Q: The target is an FCP1 homology domain-containing protein from Cytophagales, and the binder is a nanobody, numbered sequentially along its chain.
Target sequence: MTKTLLILDLDETLIHASEEPIPELTPDFVLWKHYHVYKRPFLEEFIQICQQYFELAIWSSATSDYVNKIVKEILPKDIELSFVWSRKKCTYATYPINYLESSGLAYDHYSLPRVWFKKLYKVKKRGYSLDKVLIVDNSPEKLFYNYGNAIYVEDFTGDTNDQELMFLSKYLPTLHAVENVRVLEKRGWKTTVNK
Starting nanobody: EVQLVESGGGLVQPGGSLRLSCAASGGTPNIIFMGWFRQAPGKEREFVAAISLSGRSTAYADSVKGRFTISADNSKNTAYLQMNSLKPEDTAVYYCAKHAIYKAADWGQGTLVTVSS

Predicted structure:
Amino acid sequence: MTKTLLILDLDETLIHASEEPIPELTPDFVLWKHYHVYKRPFLEEFIQICQQYFELAIWSSATSDYVNKIVKEILPKDIELSFVWSRKKCTYATYPINYLESSGLAYDHYSLPRVWFKKLYKVKKRGYSLDKVLIVDNSPEKLFYNYGNAIYVEDFTGDTNDQELMFLSKYLPTLHAVENVRVLEKRGWKTTVNK
Amino acid sequence: EVQLVESGGGLVQPGGSLRLSCAASGGTPNIIFMGWFRQAPGKEREFVAAISLSGRSTAYADSVKGRFTISADNSKNTAYLQMNSLKPEDTAVYYCAKHAIYKAADWGQGTLVTVSS
């Protein structure tokens, strides 16, 4: 039986990194004497639960040096990750123009907005069936091409009472045995875990 | 098969206190975090508080923050909810949950808390 692949974002999803310390908070660690990093509440528990059900991978739009250092600090030393991807695997491009015209998004025709897209065809090329791939991110724009596989989370910016990973830990296991995750409605997932 | 049993509910006057307990029993418990939820008549079940059994993380609903305190005794696989400064709005059936509750059938019977003058 092939395990479902769960791809996790880092910034504003599992951690928050800021150049200025958040008042009255102690960072969990500091990178390069510059980035003050705060772990999202329940991070360790979330990872422990996800390891029981999924193959895990990391995909961030940040640089590879940053991604590798964050992973080393926040994940168990012996964790098995299918891959750790950074900006180099993203596609830096504009939205299709016909989408911009119909969407109501504000744009300048001479300076179209650009996004670091996470295109799942690159995961498919590694041999994964997209029917059994989930991708978690706080930035819906980065997952524009991945609607059927995406799970969106609220931004984490340092709230020590944040509950997102606790609720996600209850939700994700319900998906581990689903043969095709792309046919499931996953919007509104947080309200369904209490019922 | 791990079962969660809620206890400690009762009738209390406004401003009073109660301490709820959630004990895990059966099999080999593999509980990573535990939480409390509540449901008042005619309302949806709502989150109250959660704690990792390591004690590393806690979270509280805004309506109870500052008044309720969740704690855990990992050696007993037990979580506690100390409820102080109780209000009539806290009247509900209180349910304990572990991290892997996926189905409505996984909820226990709960323990009733009534705050009434």
What kind of protein is the target, and where does the nanobody sit on it?

A: FCP1 homology domains belong to a large superfamily that includes many phosphatases, and the sequence here may be one domain of a longer protein. The modelled site brings together two stretches of the target. One runs from F42 in a loop into a helix with E45, Q48, I49 and Y53; the other includes N161 and Q163, then M166, F167 and S169 on another helix. It is a mixed surface: greasy and aromatic patches, with acidic and polar side chains among them. In the starting nanobody, CDR1 offers I32 and F33, CDR2 offers A50, S52, S54, S57 and A59, and CDR3 offers H99 and Y102. Framework residues F37, F47 and Y60 also take part. Both the complexes and the binding outcomes discussed here are computed from models, not measured.

Q: Start in CDR3, with A100, which has no steady contact with the target. What does the A100L substitution do?

A: A100L is predicted to weaken binding, so the starting design stays the incumbent. The new leucine does find partners, resting against the target's M166 and K170. Elsewhere, though, the binder's H99 loses its contact with the target's I49, F37 loses N194, and Y102 loses a hydrogen bond to Y53. A likely reading is that the larger side chain gains its own contacts at the expense of its neighbours'.

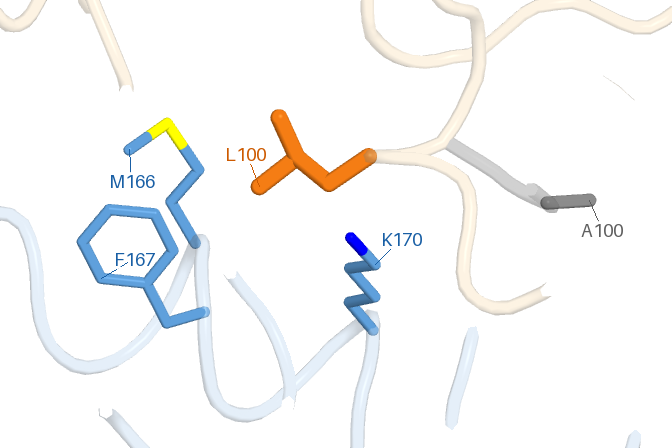
A100L in close-up, with the old side chain in gray, the new one in orange and the target's M166, F167 and K170 in blue. These views use one predicted model apiece and draw its polar contacts as dashes; only those that persist from model to model count as bonds in the text.

Q: In CDR1, I32 lies against the target's E45, Q48 and I49. What about I32F on the starting design?

A: The design comes out level with the incumbent in the prediction, and the incumbent is kept. F32 holds all three of the isoleucine's contacts and adds the target's Q52, while the binder's Y102 loses its hydrogen bond to Y53. The flat aromatic ring seems to suit this patch about as well as the branched aliphatic chain does.

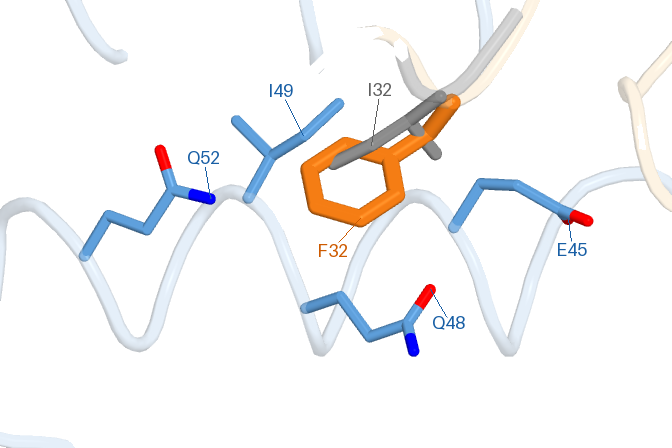
I32F in close-up, with the target's E45, Q48, I49 and Q52.

Q: A59, at the far end of CDR2, touches the target's F42 and Q163. How does A59Q fare?

A: A59Q is predicted to be highly damaging, and the starting design remains the incumbent. The alanine sits between an aromatic residue and a polar one on the target. With glutamine there, the complex no longer settles into a reliable modelled position, so there are no new contacts to read. The probable problem is size: glutamine is much longer than alanine.

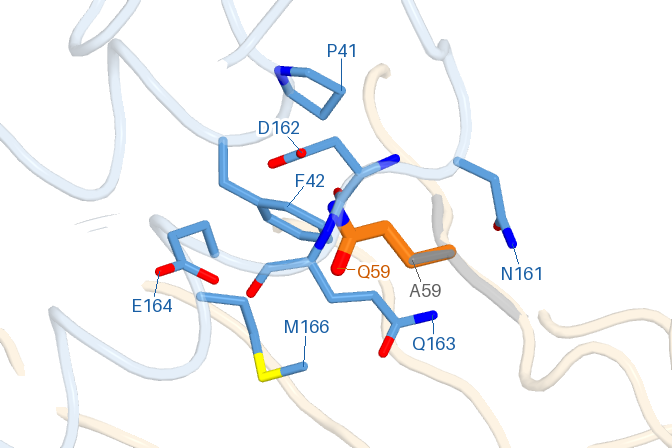
A59Q laid onto the earlier design's pose, with the target's P41, F42, N161, D162, Q163, E164 and M166.

Q: A50, at the start of CDR2, rests on the target's M166. What happens with A50Q?

A: This design falls far behind in the prediction, and the incumbent is unchanged. Alanine makes a small, greasy contact with the methionine. Glutamine is both bulkier and more polar, either of which could spoil that contact, and the model cannot place the variant dependably.

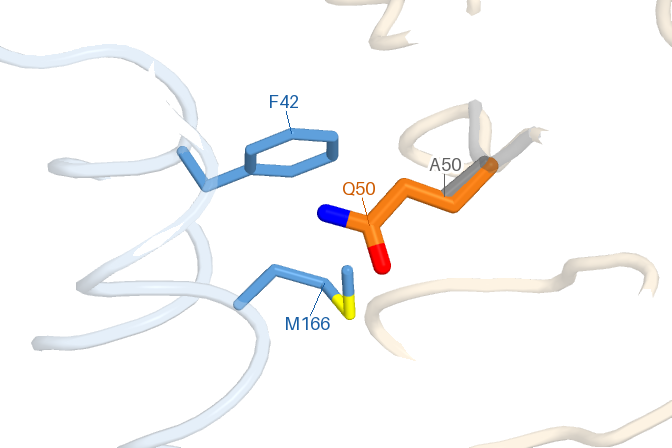
A50Q laid onto the earlier design's pose, with the target's F42 and M166.

Q: Next door is I51, which only grazes the target's F42. What does I51V do?

A: I51V is predicted to destabilize the complex severely, and the starting design is retained. Valine is just slightly smaller than isoleucine and equally greasy, and the original contact is marginal. The modelled contacts therefore don't explain so large a loss.

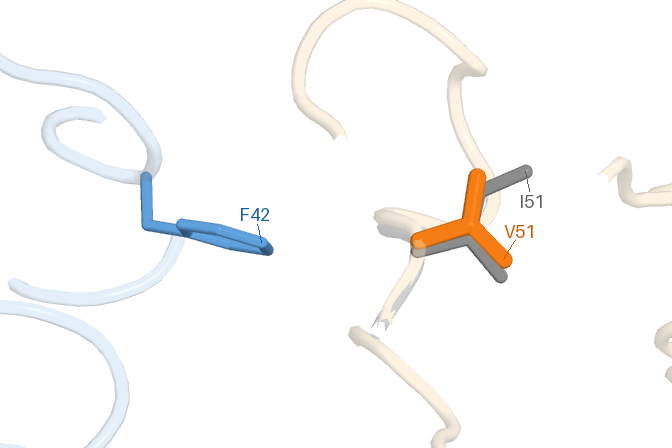
I51V in close-up, with the target's F42.

Q: H99 in CDR3 lies against the target's I49. Does H99I change the picture?

A: It is predicted to weaken binding greatly, so the incumbent stands. On paper, isoleucine against the target's isoleucine looks like a sound greasy pairing, yet no trustworthy pose results. One inference is that the histidine's polar, aromatic ring matters here in a way an aliphatic chain cannot replace.

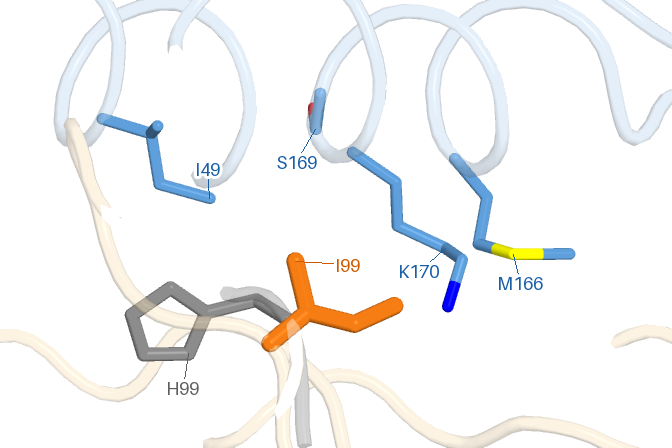
H99I laid onto the earlier design's pose, with the target's I49, M166, S169 and K170.

Q: S52 in CDR2 touches the target's F42 and E45, and hydrogen-bonds to E45. What about S52H?

A: S52H is predicted to be severely damaging, and the starting design is still the incumbent. Serine is small and polar, able to sit near the phenylalanine while bonding to the glutamate. Histidine could also hydrogen-bond, but it is far bulkier, which may be why the modelled complex loses its reliable placement.

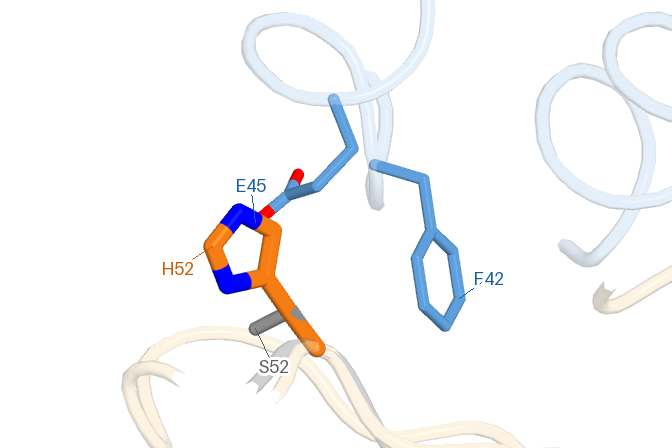
S52H laid onto the earlier design's pose, with the target's F42 and E45.

Q: K103, late in CDR3, has no steady contact with the target. What does K103D do?

A: K103D is predicted to strengthen binding, and the design carrying it becomes the incumbent. D103 itself comes only marginally near the target's Y53. The changes are mostly at other binder positions: H99 gains the target's K170 and a hydrogen bond to the backbone of S169, and I101 gains Q48. In exchange, F33 loses F42, while Y102 loses P173 and its hydrogen bond to Y53. Lysine to aspartate reverses the charge, which may matter, but the contacts don't show how.

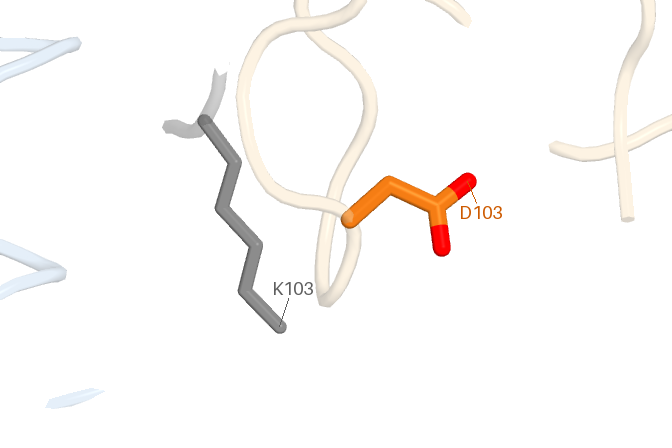
K103D in close-up, where no target residue is close enough to be drawn.

Q: With D103 in place, I32 still lies against the target's E45, Q48 and I49. How does I32F do in this background?

A: This time I32F comes out ahead in the prediction, and the incumbent now carries I32F/K103D. F32 keeps the same three target contacts as the isoleucine. Nearby, the binder's F33 regains the target's F42, while I101 loses Q48 and Y102 loses a hydrogen bond to Q52. The same substitution made no real difference to the starting design, so its value appears to depend on the background. The contacts do not settle why.

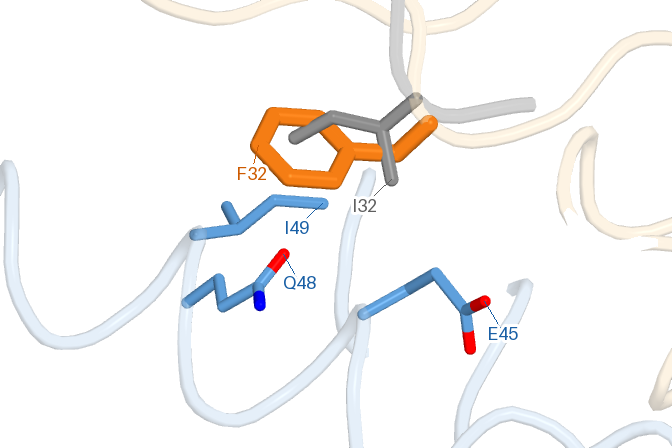
I32F in the K103D background, with the target's E45, Q48 and I49.

Q: In this incumbent, S52 touches the target's F42 and E45, with no hydrogen bond to E45 in the model. What about S52D?

A: S52D is predicted to be severely damaging, and the I32F/K103D design is kept. Aspartate is much smaller than the histidine tried here earlier, but it carries a negative charge. Placing it beside the target's negatively charged E45 probably causes repulsion. Again the model gives no dependable pose.

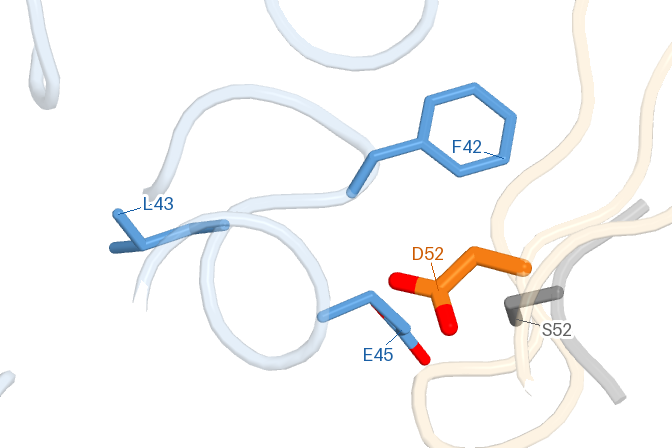
S52D laid onto the earlier design's pose, with the target's F42, L43 and E45.

Q: Does A59Q behave differently now that F32 and D103 are present?

A: No, it again falls far behind in the prediction, and the incumbent is unchanged. A59 still touches the target's F42 and Q163, and glutamine again leaves the complex without a reliable placement. The repeat fits the inference that this spot has little room for a long side chain.

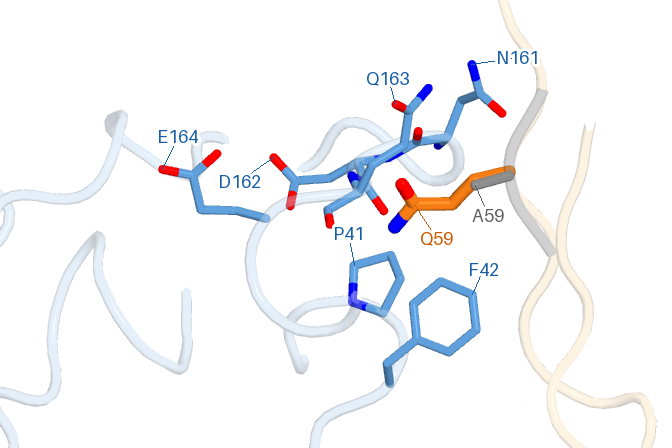
A59Q in the newer background, laid onto the earlier design's pose, with the target's P41, F42, N161, D162, Q163 and E164.

Q: A50 still rests on the target's M166. What if the replacement is greasy and aromatic, as in A50F?

A: A50F is predicted to weaken binding greatly, so the incumbent holds. Phenylalanine and methionine often pair well, but here the modelled pose is lost, as it is with glutamine. Since a polar and a greasy replacement both fail, excess size is the likelier common cause.

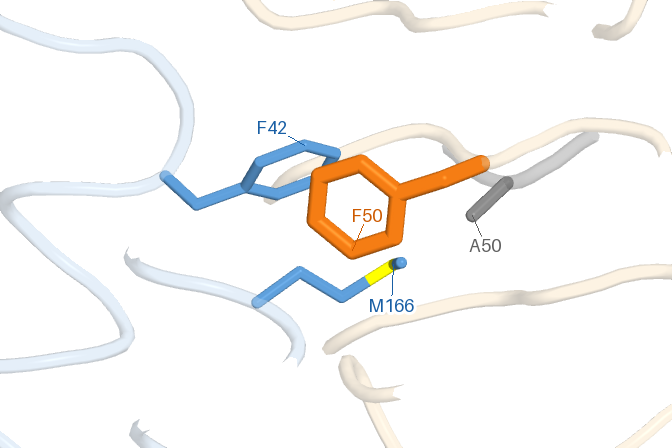
A50F laid onto the earlier design's pose, with the target's F42 and M166.

Q: F33 in CDR1 reaches the target's F42, E45, I49, M166 and S169. What does F33I do?

A: F33I is predicted to stabilize the complex, and the incumbent becomes I32F/F33I/K103D. The smaller isoleucine keeps F42, E45 and M166 but gives up I49 and S169. The binder's H99 also loses I49 and its hydrogen bond to the backbone of S169, though it keeps K170. Meanwhile R56 in CDR2 gains the target's E44, a pairing of opposite charges that may help offset the losses. The contact changes alone don't make the gain obvious.

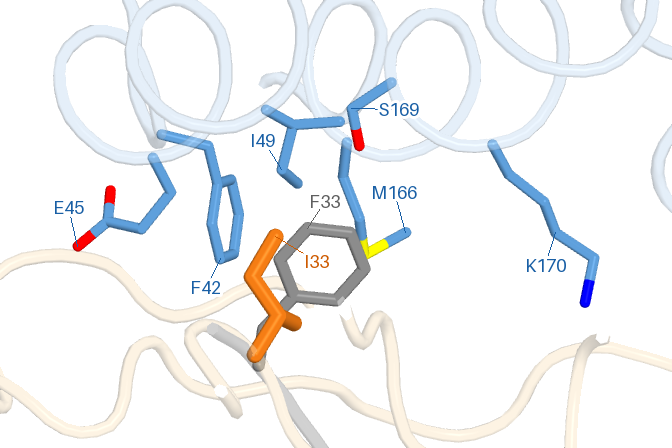
F33I in close-up, with the target's F42, E45, I49, M166, S169 and K170.

Q: H99 now lies against the target's K170. What about H99N, which stays polar?

A: H99N comes out behind in the prediction, and the incumbent is kept. N99 loses K170 and makes only a glancing contact with I49. The binder's A100 picks up K170, but I101 loses Q52, and Y102 loses both its packing and its backbone hydrogen bond with Y53. Asparagine keeps polarity but lacks the histidine's ring, as isoleucine does, so the ring may be what counts.

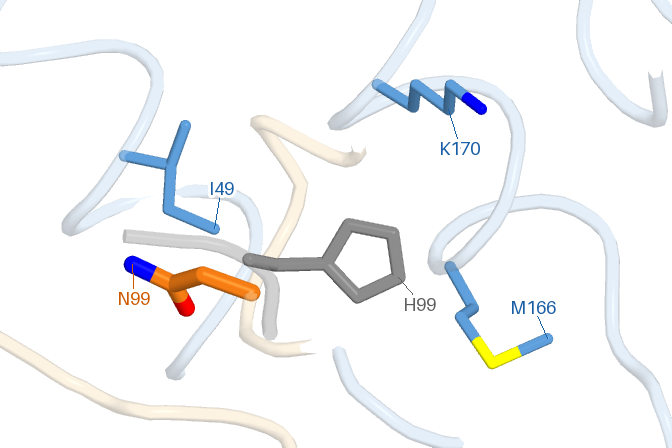
H99N in close-up, with the target's I49, M166 and K170.

Q: Y102 in CDR3 packs against the target's Y53, and its backbone hydrogen-bonds to that residue. Its side chain also hydrogen-bonds to the backbone of Q52. What does Y102S cost?

A: Very little: Y102S is predicted to be tolerated, with binding about the same, and the incumbent keeps its tyrosine. S102 merely brushes Y53, and the other contacts disappear. The inference is that this tyrosine's contacts, numerous as they look, add little to the predicted binding.

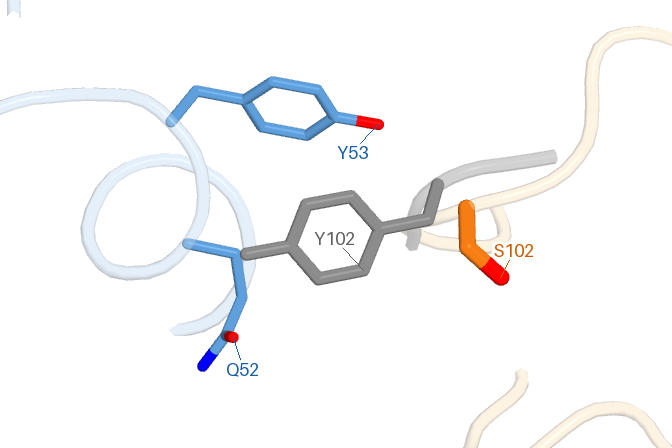
Y102S in close-up, with the target's Q52 and Y53.

Q: S57 in CDR2 touches the target's P41 and F42, and its side chain hydrogen-bonds to the backbone of F42. How does S57N compare?

A: S57N is predicted to weaken binding, and the incumbent stands. Asparagine reproduces every one of the serine's own contacts, including the hydrogen bond. What goes missing is next door, where the binder's R56 no longer packs against the target's E44. The bulkier asparagine may disturb that neighbour.

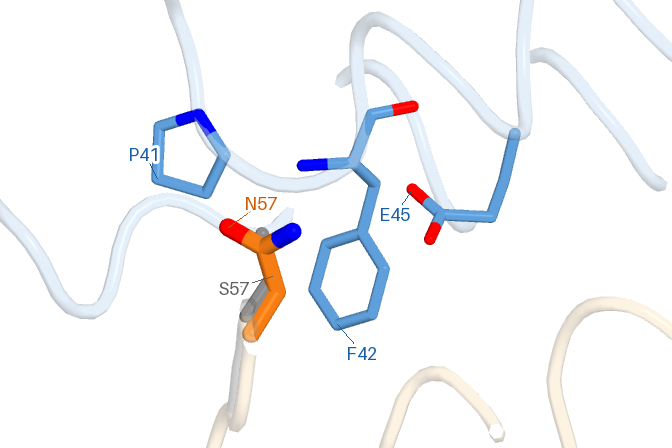
S57N in close-up, with the target's P41, F42 and E45.

Q: And A50I, a greasy replacement for A50 that is smaller than phenylalanine?

A: A50I is predicted to be severely damaging, and the incumbent is unchanged. The alanine's contact with the target's M166 gives way to a complex with no dependable pose. Isoleucine is still considerably larger than alanine, so the result fits the same inference of a tight spot.

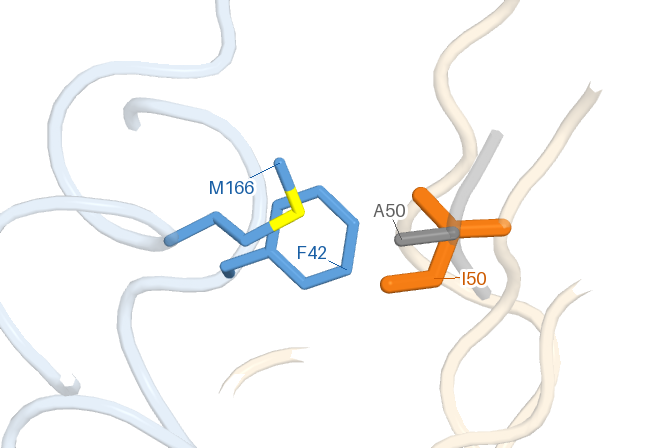
A50I in close-up, with the target's F42 and M166.

Q: Which design is best overall, and how does it compare with the start?

A: The best is the nanobody carrying I32F/F33I/K103D, which is predicted to bind far more strongly than the starting design.
Final nanobody: EVQLVESGGGLVQPGGSLRLSCAASGGTPNIFIMGWFRQAPGKEREFVAAISLSGRSTAYADSVKGRFTISADNSKNTAYLQMNSLKPEDTAVYYCAKHAIYDAADWGQGTLVTVSS

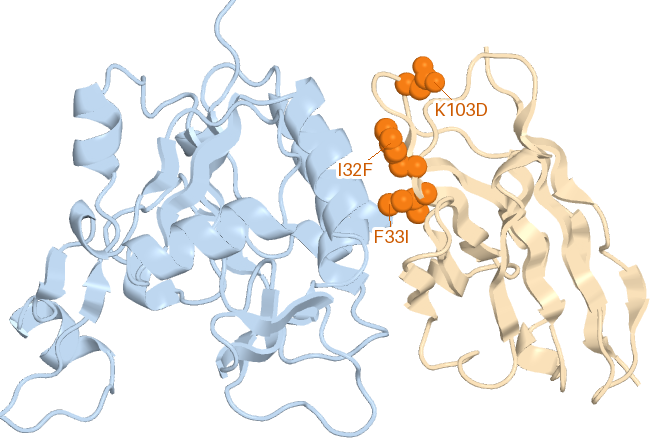
The whole final complex, with the target in pale blue, the binder in pale orange and the side chains that differ from the start as orange spheres.

Q: What, then, does this target want from a binder?

A: The predictions favor a close-fitting CDR2 with small side chains. Position 50 should stay alanine against the target's M166, since glutamine, phenylalanine and isoleucine all fail badly. Position 59 should stay alanine between F42 and Q163, where glutamine fails twice. Position 52 wants something small and uncharged beside F42 and E45: bulky histidine and acidic aspartate are both strongly disfavored. Serine at 57 is preferred to asparagine, and isoleucine at 51 to valine, though the contacts leave the latter unexplained.

The target's E44 and E45 offer an acidic patch. In the final model, the binder's R56 forms a salt bridge with them and S54 hydrogen-bonds to E45, so keeping a positive charge at 56 and avoiding negative charge nearby is sensible, although neither position is tested directly.

In CDR1, greasy side chains suit both positions. Phenylalanine at 32 covers E45, Q48 and I49, but its advantage appears only once D103 is present. Isoleucine at 33 is favored over phenylalanine in the one background where it is tried.

In CDR3, histidine at 99 is favored over isoleucine and asparagine, and alanine at 100 over leucine. Aspartate at 103 is favored over lysine, for reasons the contacts leave open. Position 102 is more forgiving, since serine does about as well as tyrosine. Framework residues F47, against Q163, M166 and F167, and Y60, through backbone hydrogen bonds to N161 and Q163, complete the modelled interface, but no substitution probes them.

The broader lesson is that adding contacts is not enough. A100L gains contacts of its own and is predicted to bind less well, while F33I gives some up and is predicted to bind better.